Client: A tryptophan stands out at this site, in a helix among tyrosine, phenylalanine and arginine side chains. The target is the Pathogenicity locus protein from the FCB group, possibly just one domain.

Target: MTPGSAPDDTQELQGIPGVGPSIARDLTELGIRRVEDLLGRDPNELYERLSARRGVRMDPCVLYVFRCAVYFAETERPEREFLKWWNWKRRVHANERSGAPT

Starting nanobody, numbered sequentially: QVQLQESGGGLVQAGGSLRLSCAASGNIDIIYAMGWYRQAPGKERELVASIRIGGITNYADSVKGRFTISRDNAKNTVYLQMNSLKPEDTAVYYCAADTLLAAGLGSTDPSYWDYWGQGTQVTVSS

A model of the two together, with the target as the first chain:
Amino acid sequence: MTPGSAPDDTQELQGIPGVGPSIARDLTELGIRRVEDLLGRDPNELYERLSARRGVRMDPCVLYVFRCAVYFAETERPEREFLKWWNWKRRVHANERSGAPT
Amino acid sequence: QVQLQESGGGLVQAGGSLRLSCAASGNIDIIYAMGWYRQAPGKERELVASIRIGGITNYADSVKGRFTISRDNAKNTVYLQMNSLKPEDTAVYYCAADTLLAAGLGSTDPSYWDYWGQGTQVTVSS
């Protein structure tokens, strides 16, 4: 942390559900300083980049918060259940859906 | 469950145009993004274009400036307008939907897309 980095310089980001001071700093390091910077971003790519920067796999809850954050930024009238970051745990079933190309 | 119904494929000469349509039905409230993938013989599937619920679009570099994706929210239908078609665009085109439950959020990785159409052949002759 730098001495000039006050906690409230990330105040806009911390309005996002599940984004506290620590995750707001993570987002800033990824080039996201405002909610509008999340538009069009791939939260899974953001998580992978953060993990690479840290040299470790980050807590999966960070990924869930990133997914919620992108949804929050992109959705004018968000569904209340999808503002709960813990609901963004993905159940991955690789190509189990009918009609998926092989 | 979401069902996707594609239409608009066919045979066209190079330089021509086609418009693909994909109508979504079923539990459409969970759809986050819709888009088009294509697969040519012997090639891997590739994202062609996608559009998110917020209107944000993404295009493969090979189609930028020639293809346009759009959405009619009232009909829950996406369109792919394909102009200036080249023989290299020949492929089976698949409509796909990414949902809030899958949490892919418009990823280019096809494993995140939960629902797929049957595919429609586009053939561009020289």
């Amino acid at each position: 942390m730098t001495p000039g980095s006050a906690p409230d310089d990330t105040q806009e980001l911390q309005g996002i559900p599940g984004v506290g001071p620590s995750i707001a700093r993570d987002l800033t390091e990824l080039g996201i300083r405002r909610v509008e910077d999340l538009l069009g971003r791939d939260p899974n790519e953001l998580y992978e980049r953060l993990s690479a920067r840290r040299g470790v796999r980050m807590d999966p809850c960070v990924l869930y918060v990133f997914r919620c954050a992108v949804y929050f930024a992109e959705t004018e009238r968000p569904e209340r259940e999808f503002l709960k970051w813990w609901n963004w745990k993905r159940r991955v079933h690789a190509n189990e859906r009918s009609g998926a190309p092989t | 469950q979401v069902q996707l119904q594609e239409s608009g494929g066919g045979l066209v000469q190079a330089g021509g145009s086609l418009r693909l349509s994909c109508a979504a039905s079923g539990n459409i409230d969970i759809i986050y993004a819709m888009g088009w993938y294509r697969q040519a013989p012997g090639k891997e599937r590739e994202l062609v274009a996608s559009i998110r619920i917020g209107g944000i679009t993404n295009y493969a570099d090979s189609v930028k400036g020639r293809f346009t994706i759009s959405r009619d929210n009232a009909k829950n239908t996406v369109y792919l307008q394909m102009n200036s078609l080249k023989p290299e665009d020949t492929a089976v085109y698949y409509c796909a939907a990414d949902t809030l439950l899958a949490a892919g959020l418009g990823s280019t990785d096809p494993s995140y897309w939960d629902y797929w159409g049957q595919g429609t052949q586009v053939t561009v002759s020289s």

Consultant: All structures and outcomes here are computed predictions, and real binding may differ. That tryptophan is the target's W88. The binder's CDR3 covers it and reaches R67 and R90, while CDR2 meets E74.

Client: What do A103T and Y112P do in CDR3?

Consultant: The mutant underperforms the starting design in silico, with no reliable pose. The binder's A103 sits against target R67 and W88, and its Y112 against N44 and R90. Branched threonine may crowd the first spot, or proline may distort the loop. Both are dropped.

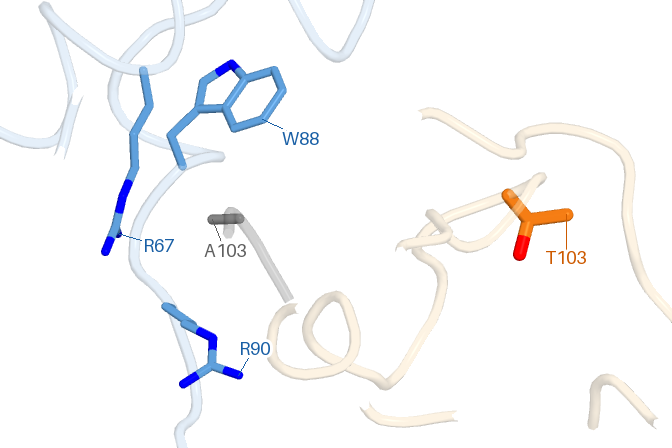
A103T on the earlier pose near target R67, W88 and R90, with old side chains gray, new ones orange and target residues blue. Throughout, dashed lines are the polar contacts of just the one model drawn; some don't hold up in repeat predictions, and the text doesn't count them.

Client: And S107G with D114V, also in CDR3?

Consultant: They outperform by a wide margin in silico and become the baseline. The binder's D114 forms salt bridges with target R90 and R97, whereas valine packs against V92, so a nonpolar contact may be worth more here than exposed charge pairs. Position 107 only grazes target D42 either way. Binder T108 gains a backbone hydrogen bond to D42, while G104 loses one to N44. This mutant cannot apportion credit between the swaps.

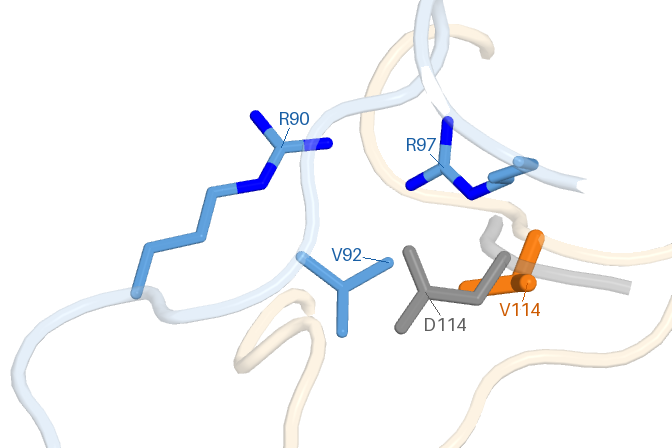
D114V with target R90, V92 and R97.

Client: How about R52F in CDR2 with G104F in CDR3?

Consultant: That pair underperforms badly in silico and is discarded. The binder's R52 makes a salt bridge with target E74 and hydrogen bonds to the backbone of G40 and R41, which phenylalanine cannot do. A ring replacing G104, beside target D42 and N44, may also lack room. No dependable pose emerges.

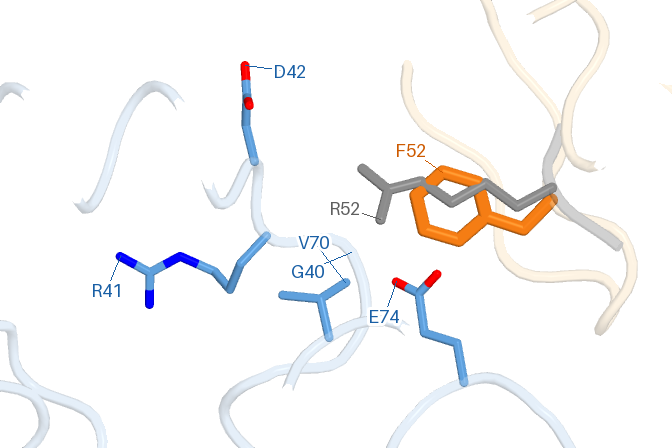
R52F on the earlier pose near target G40, R41 and E74.

Client: What about S111Y and Y112V?

Consultant: In silico they underperform heavily, leaving the pose uncertain and the baseline unchanged. The binder's S111 hydrogen bonds through its backbone to target R90, and Y112 lies against R90 and N44. Valine probably cannot cover that surface as the ring does, though new bulk at 111 could also be responsible.

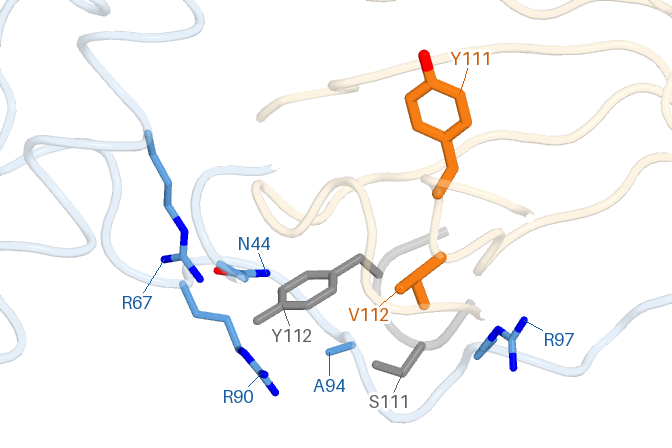
S111Y and Y112V with target N44, R67 and R90.

Client: And P110I alone?

Consultant: It outperforms in silico and joins the baseline. Neither residue at this CDR3 position touches the target consistently. Binder I56 regains a contact with target G40 that the starting design has, and T108 loses its bond to D42. Removing proline may relax the loop, but the contacts don't explain the gain.

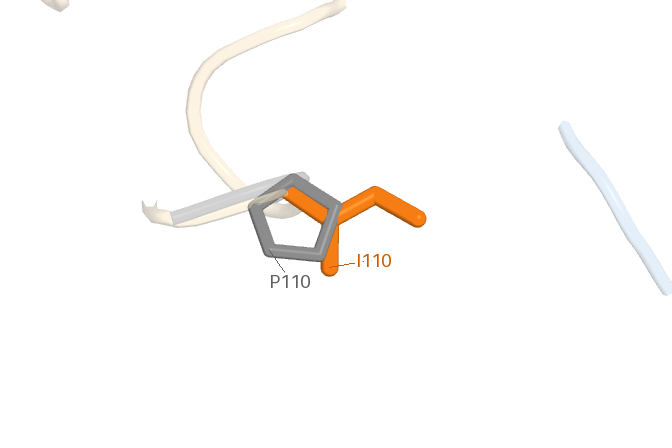
P110I, with no target residue close enough to draw.

Client: What happens with R52K and G104Q?

Consultant: The mutant underperforms severely in silico, without a credible pose, so neither swap stays. Lysine keeps the charge but lacks arginine's broad guanidinium group, which may be needed to reach target E74 and the G40 and R41 backbone together. Glycine 104 is replaced again too, so either position could be the cause.

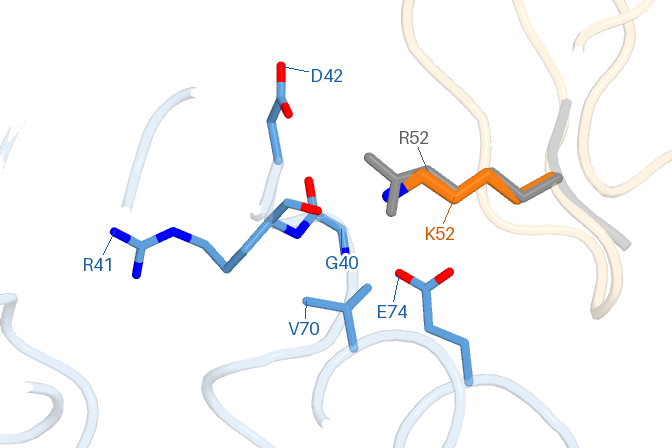
R52K on the earlier pose near target G40, R41 and E74.

Client: Suppose V114D restores the original aspartate?

Consultant: It underperforms sharply in silico, and valine stays. With the nonpolar partner for target V92 removed, the placement becomes unreliable. This single swap shows that the baseline depends on position 114, and suggests that packing there matters more than the available salt bridges.

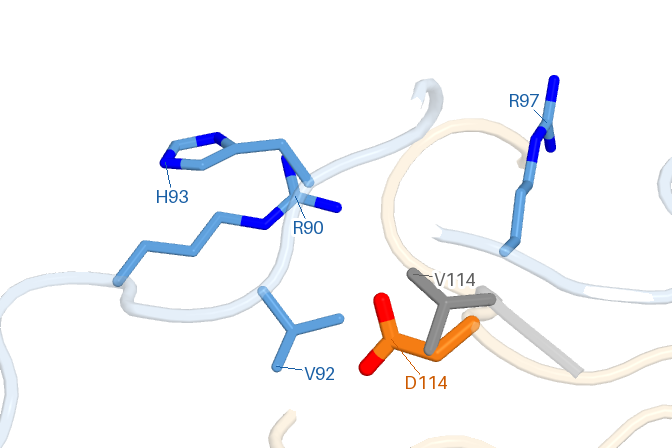
V114D on the earlier pose near target R90, V92 and R97.

Client: What of L100F and L101F in CDR3?

Consultant: Together they outperform in silico, and both enter the baseline. Binder F100 keeps the leucine's contacts with target Y71, F82 and W88. F101 retains the packing and backbone hydrogen bond with R91 and also reaches F82. Around them, binder Y32 now meets W88, I53 meets Y71 and L105 meets V70, although A103 leaves W88 and I56 leaves G40. Larger rings plausibly fill this aromatic patch better, but their individual shares are unknown.

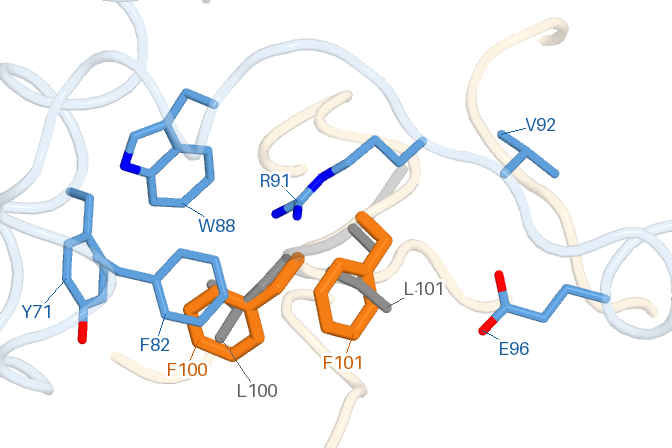
L100F and L101F with target Y71, F82, W88 and R91.

Client: And L105Y with Y115N?

Consultant: They underperform by a long way in silico and are set aside, with no trustworthy pose. The binder's L105 nestles among target P43, R67, V70, Y71 and W88, where tyrosine may be too long and polar. Its Y115 only brushes E96, but that swap could contribute too.

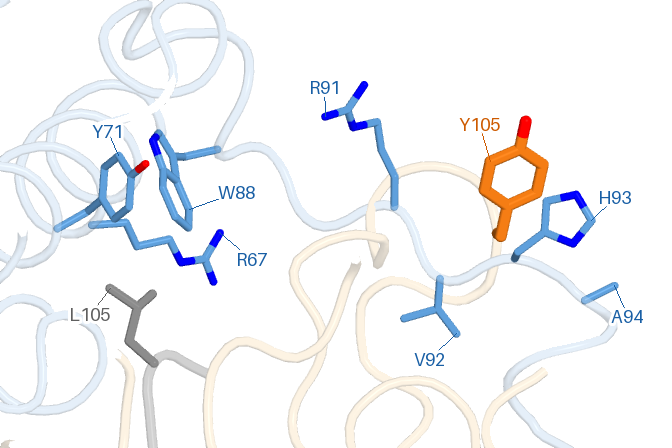
L105Y on the earlier pose near target R67, Y71 and W88.

Client: How do F101E and A103P fare?

Consultant: They greatly underperform in silico, so the baseline holds. The pose shifts, and neither new residue keeps a consistent contact. Glutamate gives up the ring's packing on target F82 and R91. Proline lacks an amide hydrogen and constrains a backbone that otherwise bonds to N44 and R67. Binder I30 now touches F82 and F100 touches R91, but F100 loses Y71, A102 loses R90 and V114 loses V92.

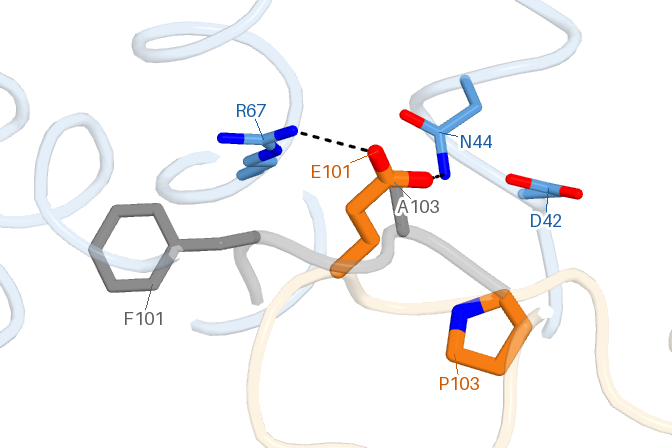
F101E and A103P, with the old binder laid onto the new pose, near target D42, N44 and R67.

Client: What about Y112L with V114D?

Consultant: This mutant underperforms drastically in silico and is not kept. Its pose is unresolved. The binder's Y112 by now hydrogen bonds to target R67 as well as packing on N44 and R90, and leucine has no hydroxyl to offer. However, V114D is damaging alone, so this says little about leucine.

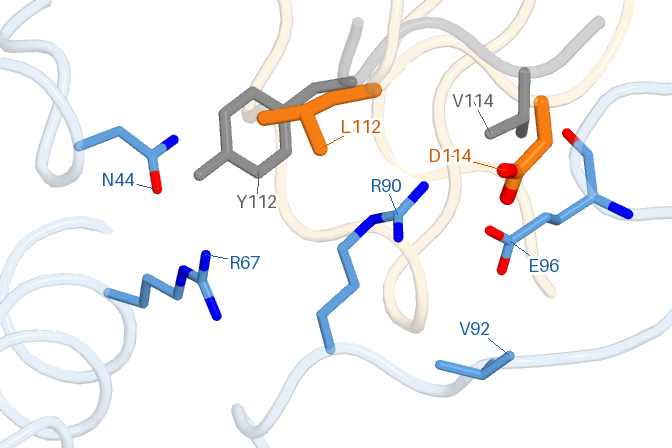
Y112L and V114D with target N44, R67, R90 and V92.

Client: And Y115K by itself?

Consultant: It underperforms steeply in silico, with no convincing pose, so tyrosine remains. This CDR3 residue hardly meets target E96, and the contacts don't account for the loss. The ring may support the binder's own loop, which would also fit the result with Y115N.

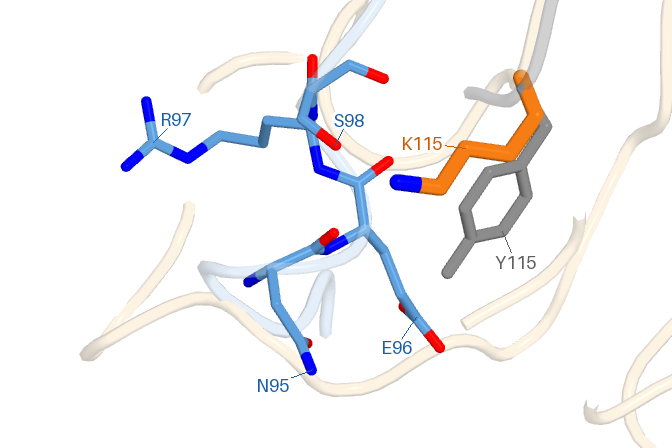
Y115K on the earlier pose near target E96 and R97.

Client: What if F100L accompanies V114D?

Consultant: In silico the pair underperforms the baseline by far and is rejected. It removes the ring facing target Y71, F82 and W88 along with the valine facing V92, and no firm pose results. The aspartate alone could explain that.

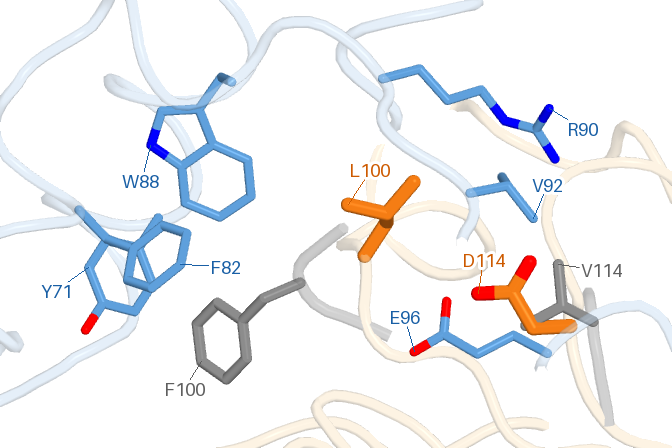
F100L and V114D on the earlier pose near target Y71, F82, W88 and V92.

Client: And V114I?

Consultant: It is about level in silico, so valine is retained. Isoleucine packs on target V92 just as valine does. Either branched nonpolar side chain seems adequate, with no evident benefit from the extra carbon.

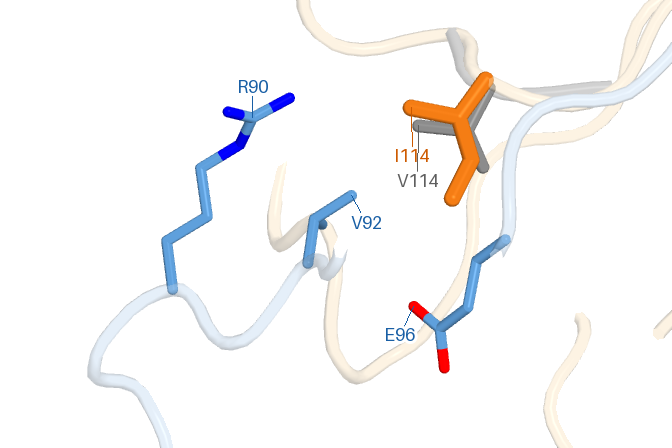
V114I with target R90, V92 and E96.

Client: How about F100L with A102H?

Consultant: The mutant underperforms in silico, and the baseline stands. Binder L100 still touches target Y71 and F82 but loses W88, while histidine preserves position 102's backbone bond to R90. The contacts of binder Y32 with W88, I53 with Y71 and L105 with V70 also vanish. Those arrive with the phenylalanine pair, which suggests F100 supports them, though histidine may share the blame.

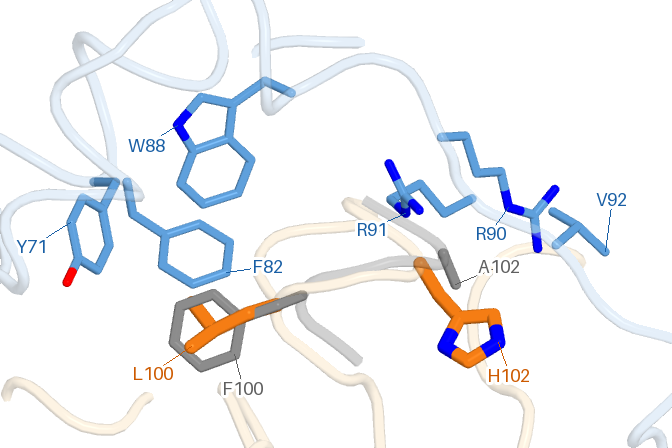
F100L and A102H with target Y71, F82, W88 and R90.

Client: What does G54A do in CDR2?

Consultant: It roughly ties in silico and is not adopted. The added methyl packs against target E74, which glycine only skims, but binder I53 loses Y71. The two effects may cancel.

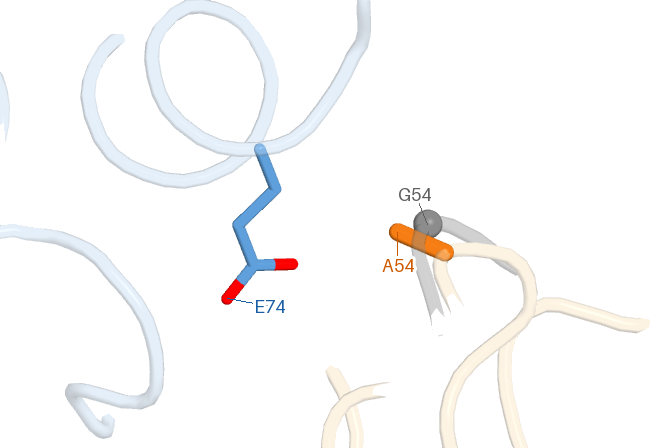
G54A with target E74.

Client: Which design comes out best?

Consultant: The one carrying L100F, L101F, S107G, P110I and D114V. It far outperforms the start in silico, with a confidently predicted interface.

Final sequence: QVQLQESGGGLVQAGGSLRLSCAASGNIDIIYAMGWYRQAPGKERELVASIRIGGITNYADSVKGRFTISRDNAKNTVYLQMNSLKPEDTAVYYCAADTFFAAGLGGTDISYWVYWGQGTQVTVSS

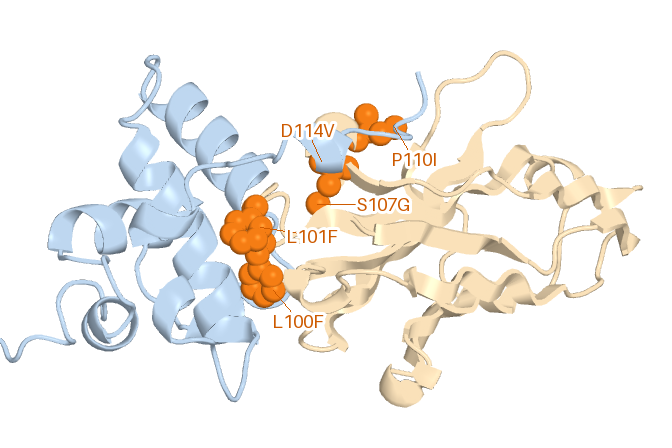
The final complex, with the target pale blue, the binder pale orange and side chains differing from the start as orange spheres.

Client: So what does this target want from a binder?

Consultant: The predictions favor phenylalanines at binder positions 100 and 101 against the target's Y71, F82, W88 and R91, and valine or isoleucine at 114 against V92. The favored design also keeps L105 beside W88, Y112 against N44, R67 and R90, and R52 and Y32 bonded to E74. Its A102, A103 and S111 contribute backbone hydrogen bonds, while framework R45 and W116 rest on target P101.

The clearest predicted things to avoid are aspartate at 114 and lysine at 115, where tyrosine seems to matter despite little contact. Evidence from paired swaps also cautions against replacing R52, G104 or Y112, enlarging A103 or L105, and putting a negative charge at 101.